# Fitting a minibinder to an Acidaminococcus phage protein F-like protein

The surface this binder covers is a patchwork of helix, strand and loop, with exposed hydrophobic side chains among arginines and acidic residues. It belongs to a phage protein F-like protein from Acidaminococcus, and the 94-residue minibinder meets it mainly through helices 1 and 3. All structures and binding effects here are model predictions, so experiments could tell a different story.

Target sequence: MTSTSLTWQRSNRLGAHWYIWRAVGDARTRHSHEKIEGVLVNWNHPPAPEDLFPIPNADGKPRRNTLGHYHAGCCPNCRCYPEPVIDLDQVTFPARIYMGNRIQTIREKEFERMM

Starting binder: SEEERKLAFVDEVVKKEFARYKKIFKKKLKKLGPSEKTKERLNKEFDGLKEKVRKSVREIVKKDPRIPREELSFEITERLVSEMKKLIKKVKEQ

Backbone model:
């Protein structure tokens, strides 16, 4: 596959395996995307935003038909983008991070060891 | 057109990222404690980065309108962070 993203190639070559999920934040921003804004994501482990931040049906039950796992910008009608992490100052710690199929909180020193 | 959408994307991302990095830059200057004259000069230099980065990345779009949005995001972030670090280094060297 020669369609490898330049961002992915640059991130890998520079050792940047993480990005910050950024939402453009207009009136049409999906609930899940608004909630995942600012979460650290590994390029190898795309989250499932709709599973992480579900909107219950009117009767309080969870909705079905998630979009599955995908990276920022890869969902239809998605205006999100991945902000690559190349300097720890880009992140406010403690920060939310997607690990182990859930959102966790991570401190700066812990994240630095993972970069 | 695809080019127009990518140029609009660049403009919007530069605006949002510049605002965030300006706050980060001001905090770094405050921590380093240079003179008020130096802070004013460096903030002015940092402010000039917004148009510099916007124009540079828009040229990439014009040469390759099919460039993925994530690659444009990387180009914007790399430029803003790199230039911010250069300006901070100038303070530490003085």
């Amino acid at each position: 596959m020669t369609s490898t993203s330049l961002t992915w190639q640059r991130s890998n070559r520079l050792g940047a395996h993480w990005y910050i999920w950024r939402a453009v934040g207009d009136a049409r921003t999906r609930h899940s995307h608004e909630k995942i804004e600012g979460v650290l994501v590994n390029w190898n482990h795309p989250p499932a935003p709709e599973d992480l931040f579900p909107i219950p049906n009117a009767d309080g039950k969870p909705r079905r038909n998630t979009l599955g796992h995908y990276h920022a910008g890869c969902c239809p009608n998605c205006r999100c983008y991945p902000e690559p992490v190349i300097d720890l100052d880009q992140v406010t710690f403690p920060a939310r991070i997607y690990m182990g199929n859930r959102i966790q909180t991570i401190r700066e020193k812990e994240f630095e060891r993972m970069m | 057109s695809e080019e127009e959408r990518k140029l609009a994307f660049v403009d919007e991302v530069v605006k949002k990222e510049f605002a965030r990095y300006k706050k980060i830059f001001k905090k770094k200057l405050k921590k380093l404690g240079p003179s008020e004259k130096t802070k004013e000069r460096l903030n002015k230099e940092f402010d000039g980065l917004k148009e510099k980065v916007r124009k540079s990345v828009r040229e990439i779009v014009k040469k390759d309108p099919r460039i993925p949005r994530e690659e444009l995001s990387f180009e914007i972030t790399e430029r803003l962070v790199s230039e911010m670090k250069k300006l901070i280094k100038k303070v530490k060297e003085q």

Each candidate makes changes to the template, the best binder so far, and is compared with it.

1. Q: Would E12->D/E71->W/S73->W tighten or loosen the grip on the target? A: Loosen it greatly, the model predicts. In the template, binder E12 pairs with target R79, while E71 and S73 hydrogen-bond to target T7 and the P82 backbone. The candidate has no reliable placement. Tryptophans may crowd helix 3 off the surface, but no single change can be blamed.

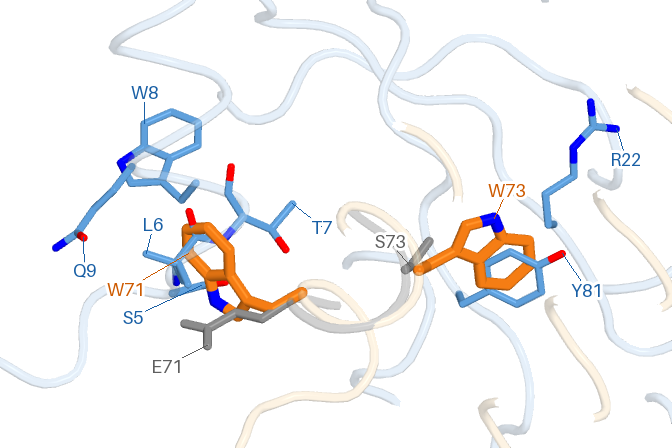
E71->W/S73->W laid onto the earlier pose near target L6, T7 and Y81, with old side chains gray, new ones orange and target residues blue. Each close-up shows one of several predicted models, with close polar atoms joined by dashes; the discussion ignores those that don't recur across predictions.

2. Q: Could you tell me whether K85->Q improves affinity? A: No, predicted affinity is steady, and the template stays. On helix 3, a salt bridge to target D87 becomes a hydrogen bond, apparently an even trade.

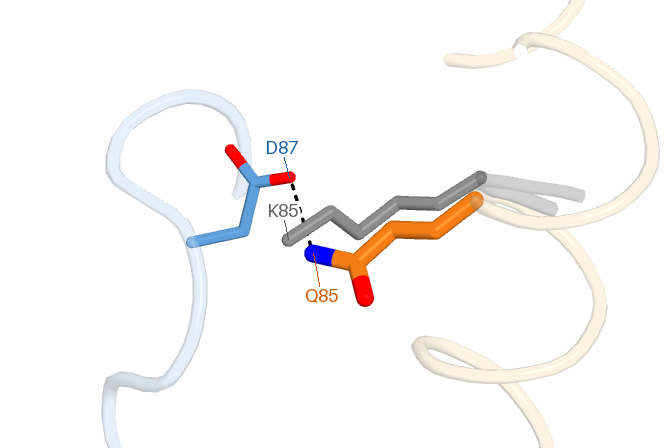
K85->Q beside target D87.

3. Q: Does V13->I/E70->R/E71->D improve, impair or maintain binding? A: It likely impairs it. Binder residue 13 still meets target Y81, but residue 70 leaves target T7 and P82 for W43, and residue 71 loses its L6 contact and T7 hydrogen bond. The disturbed start of helix 3 is a plausible cause.

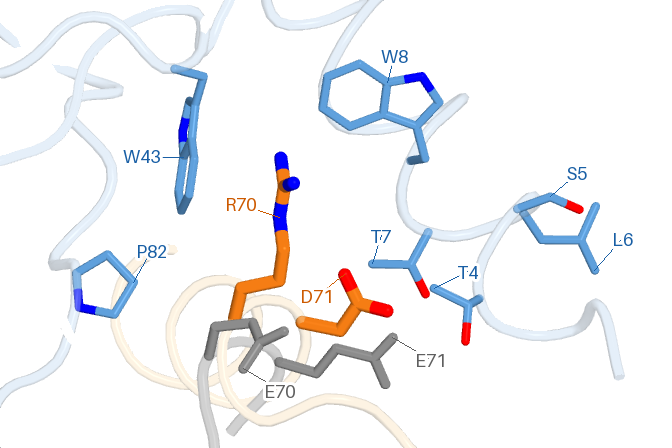
E70->R/E71->D near target L6, T7, W43 and P82.

4. Q: How does E17->Q rate: helps, hurts or neutral? A: It helps in the prediction, and becomes the template. On helix 1, E17 holds a negative charge close to target E83. Glutamine is similar in size but uncharged, and hydrogen-bonds to target Y81 and E83. Swapping repulsion for these bonds seems to outweigh losing binder R20's salt bridge to target E83.

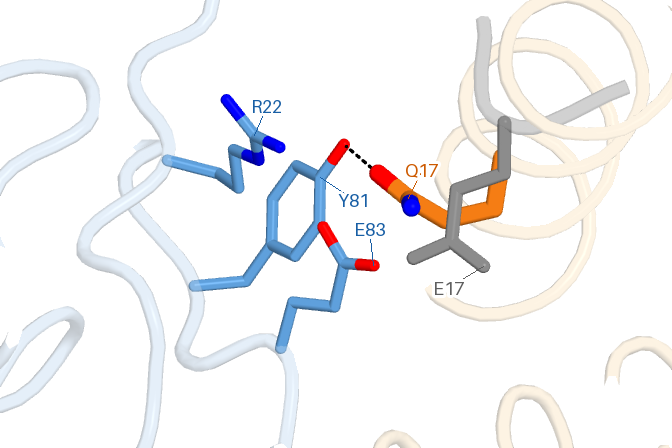
E17->Q with target R22, Y81 and E83.

5. Q: Would F9->M tighten or loosen the grip? A: Neither, likely. The helix 1 phenylalanine rests against target Y81, which methionine only grazes. New contacts from binder E12 to target V24 and binder R69 to target R79 may compensate. The template keeps F9.

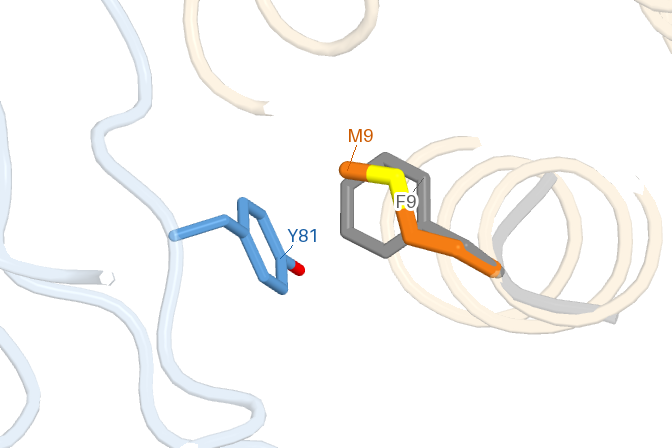
F9->M beside target Y81.

6. Q: Does K16->V improve affinity? A: No, computed affinity holds level. Lysine reaches from helix 1 to target V24 and hydrogen-bonds to its backbone, whereas the short valine just brushes target Y81. Binder Q17 also loses its bond to target E83, so these contacts look dispensable.

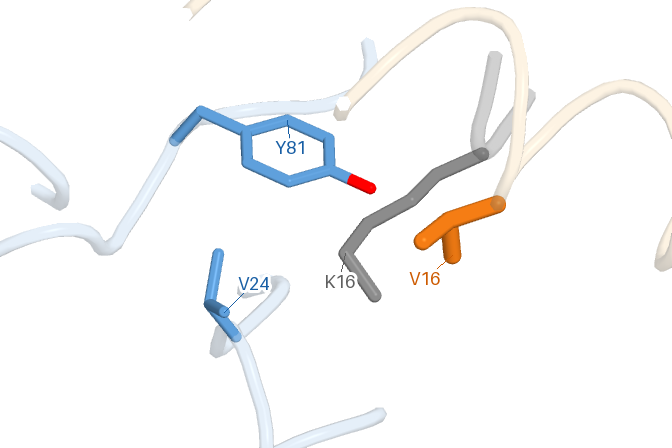
K16->V with target V24 and Y81.

7. Q: Should I24->V improve, impair or maintain binding? A: It likely maintains it. Both side chains make only glancing contact from helix 1 with target D89, so trimming a carbon gives up little.

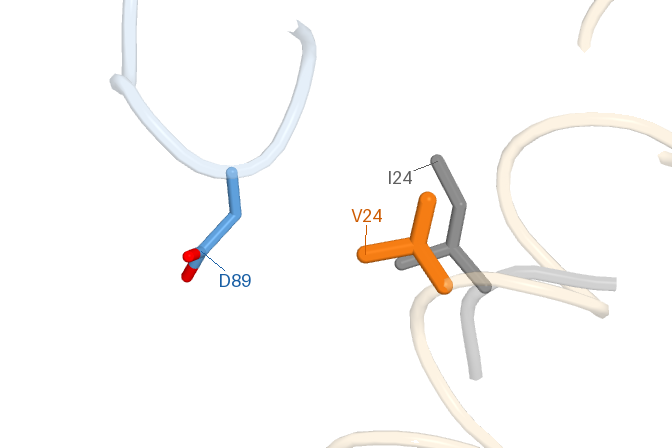
I24->V near target D89.

8. Q: Does T77->I help, hurt or do neither? A: The model says it hurts. Threonine, on helix 3, sits against target P84. Isoleucine touches target E83 too, and binder E78 gains a salt bridge to target R10. Added contacts don't explain a decline, though the site may be too tight for the larger side chain.

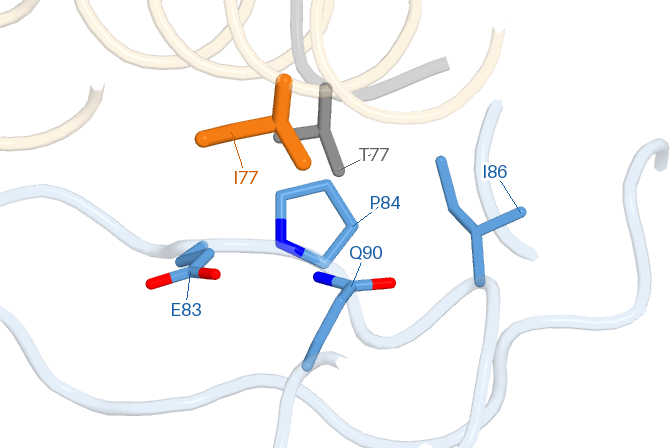
T77->I among target E83, P84, I86 and Q90.

9. Q: Would E70->S/S73->G/K85->Q tighten or loosen the grip? A: Tighten it, by prediction, and the template takes all three changes. Binder residues 70 and 73 give up target P82, with serine settling against target Y81 and glycine skimming it. Q85 only brushes target I86 and D87, while binder F9 shifts from target Y81 to V24 and R79. Since K85->Q alone was neutral earlier, the smaller residues are the likelier cause, perhaps letting helix 3 seat better.

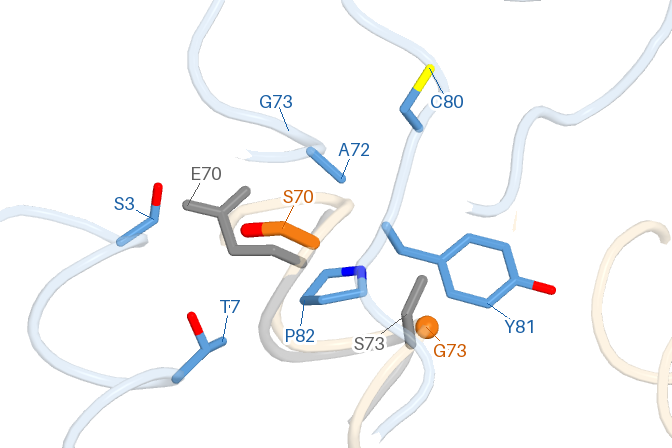
E70->S/S73->G near target G73, Y81 and P82, with the old binder laid onto the new pose.

10. Q: Can you say whether E2->L/K31->R/T77->A improves affinity? A: Yes, predicted affinity improves, making this the template. Binder residue 2 has no lasting target contact either way. On helix 1, R31 forms a salt bridge to target D89 that lysine lacked. A77 keeps target E83 but releases P84, and binder F74 trades target L14 for P82. Alanine fits the tight-site reading of candidate 8, but the new bridge could equally explain the gain.

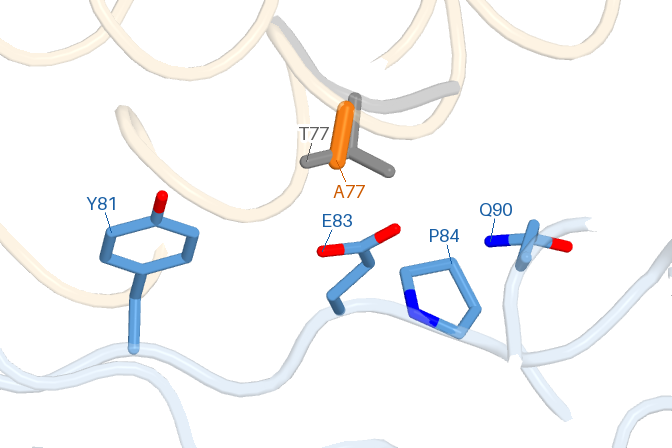
T77->A with target Y81, E83, P84 and Q90.

11. Q: Is V10->I expected to improve, impair or maintain binding? A: Maintain it. Neither side chain at this helix 1 position engages the target steadily. Binder Q17 loses its hydrogen bond to target Y81 without evident cost.

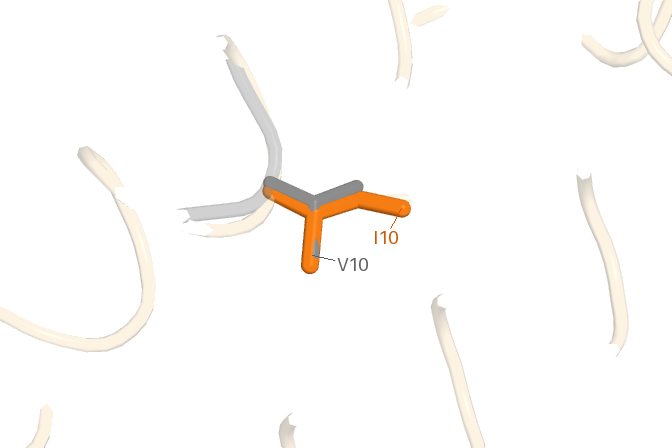
V10->I, with no target residue close enough to draw.

12. Q: How would you rate F9->Y/V10->I/V81->L? A: Neutral in the model. Binder Y9 keeps target V24 and R79 and adds a hydrogen bond to the R79 backbone. I10 stays off the interface, and L81 meets target I86 and Q90 as valine does. Binder Y21 loses its hold on target Q90, possibly cancelling any gain.

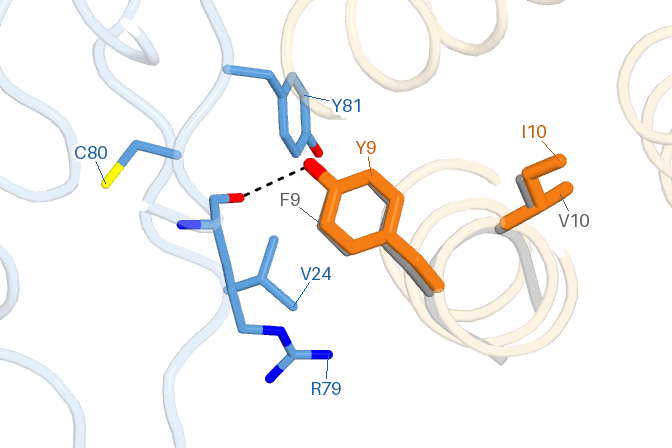
F9->Y/V10->I, with target V24, R79 and Y81.

13. Q: Would R20->W/P68->T/S70->I tighten or loosen the grip? A: Loosen it sharply, as computed. Binder W20 removes a like-charge pairing with target R22 but makes only faint contact. T68, in the loop before helix 3, adds a hydrogen bond to target S3. I70 leaves target Y81 and reaches T7 and P82, while binder F74 loses target P82. Bulk at 70 may displace the helix, though the other changes could contribute.

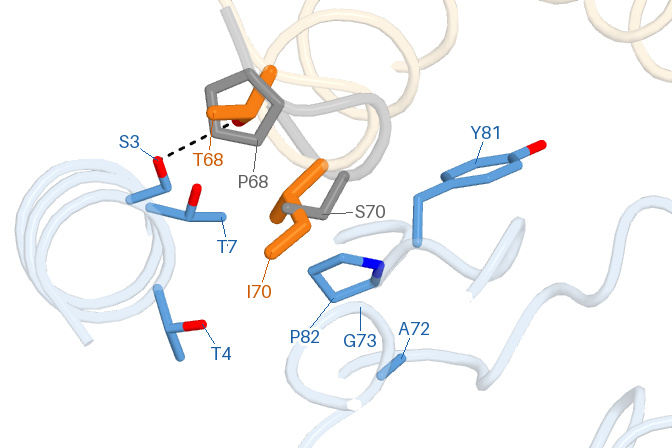
S70->I/P68->T near target S3, T7, G73 and P82.

14. Q: Does F25->L/E71->S/S82->I improve affinity? A: No, modelled affinity is about the same. Binder residue 25 stays off the interface, and residue 71 only skims the target helix around T7 before and after. Binder I82 adds hydrophobic contact with target I86, with no net benefit.

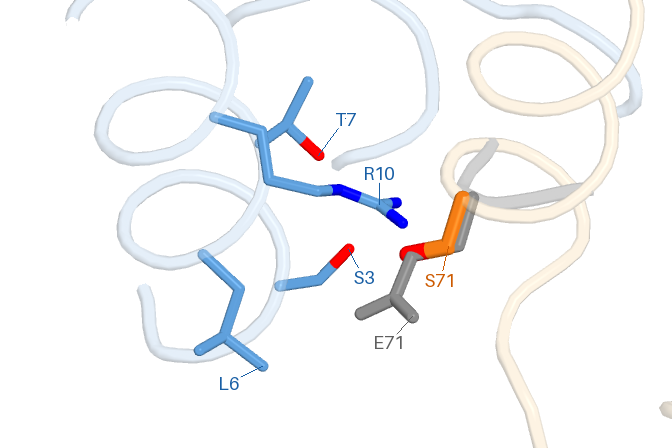
E71->S near target S3, L6, T7 and R10.

15. Q: Would V81->L alone improve, impair or maintain binding? A: It likely maintains it. Either side chain lies against target I86 and Q90. Binder K27 and E78 gain salt bridges to target D89 and R10, but binder Y21 again loses target Q90, suggesting that leucine reshuffles contacts without improving the fit.

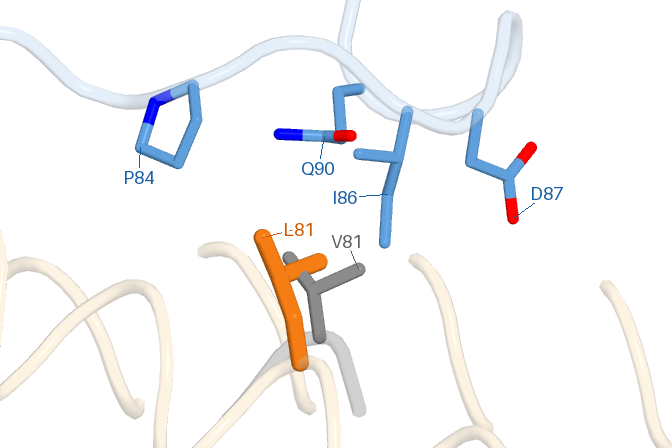
V81->L among target P84, I86, D87 and Q90.

16. Q: Is F9->Y/K15->L/K27->R helpful, harmful or neutral? A: Neutral, the model says. Binder Y9 again hydrogen-bonds to the target R79 backbone, R27 reaches the target D89 backbone, and L15 has no steady contact. Such bonds may only replace those the groups would make with water.

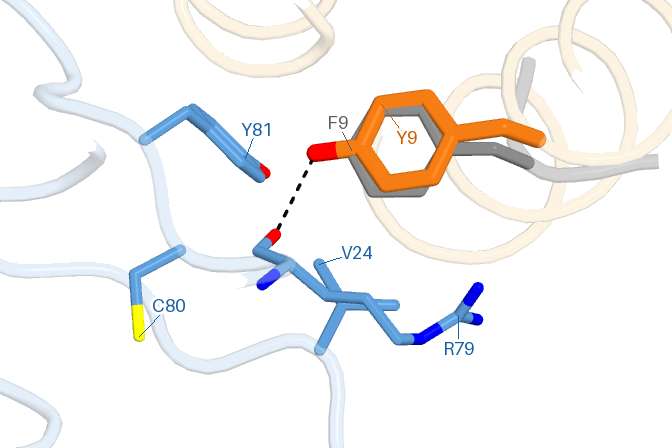
F9->Y with target V24, R79 and Y81.

17. Q: Would K28->Q tighten or loosen the grip? A: Probably neither. On helix 1, lysine's salt bridges to target D87 and D89 become hydrogen bonds. As at binder position 85, a neutral donor seems enough, perhaps helped here by R31 nearby.

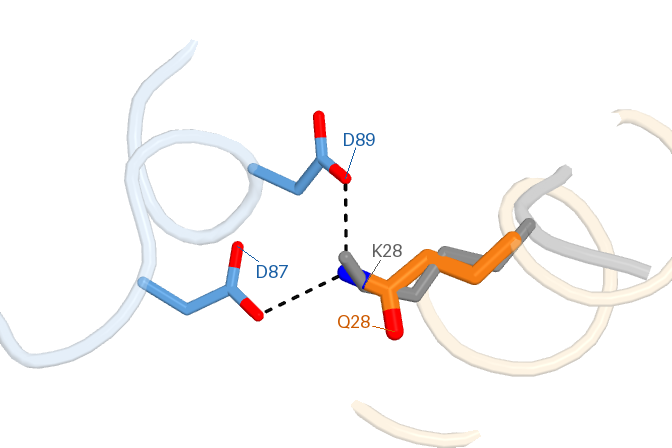
K28->Q with target D87 and D89.

The best design is candidate 10, carrying E2->L/E17->Q/K31->R/E70->S/S73->G/T77->A/K85->Q. It is predicted to bind far better than the start, with a confidently modelled interface.

Final binder: SLEERKLAFVDEVVKKQFARYKKIFKKKLKRLGPSEKTKERLNKEFDGLKEKVRKSVREIVKKDPRIPRSELGFEIAERLVSEMQKLIKKVKEQ

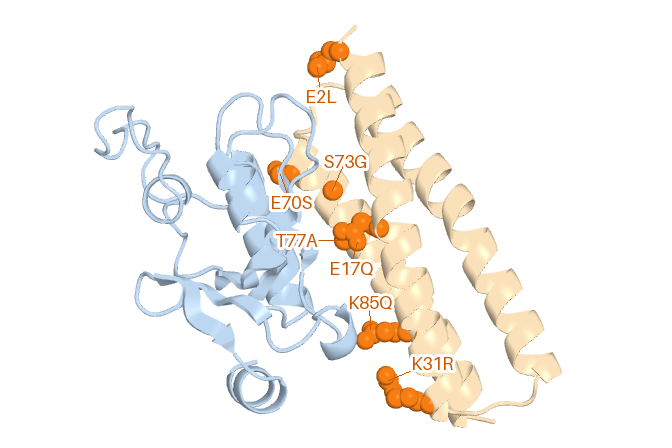
The final complex, with the target pale blue, the binder pale orange and side chains that differ from the start as orange spheres.

What does this target want? The predictions favor a neutral hydrogen-bonding side chain at binder position 17, facing target Y81 and E83, the only change that helped on its own. They also favor small residues at binder 70, 73 and 77 along that same target strand, though those gains came in combinations.

Hydrophobic contact comes from binder F9 on target V24 and R79, V13 on target Y81, F74 between the target's R10 helix and P82 and P84, and V81 on target I86. Binder Y21 hydrogen-bonds to target E83 and Q90. Binder E12 and E75 supply acids for target R79 and R10, while binder 28, 31 and 85 offer positive or neutral donors to target D87 and D89. Of these, F74, Y21 and E75 were never varied, so their value is inferred from contacts.

The predictions argue against an acid at binder 17, isoleucine at 77 and, less certainly, bulky side chains at 70, 71 and 73.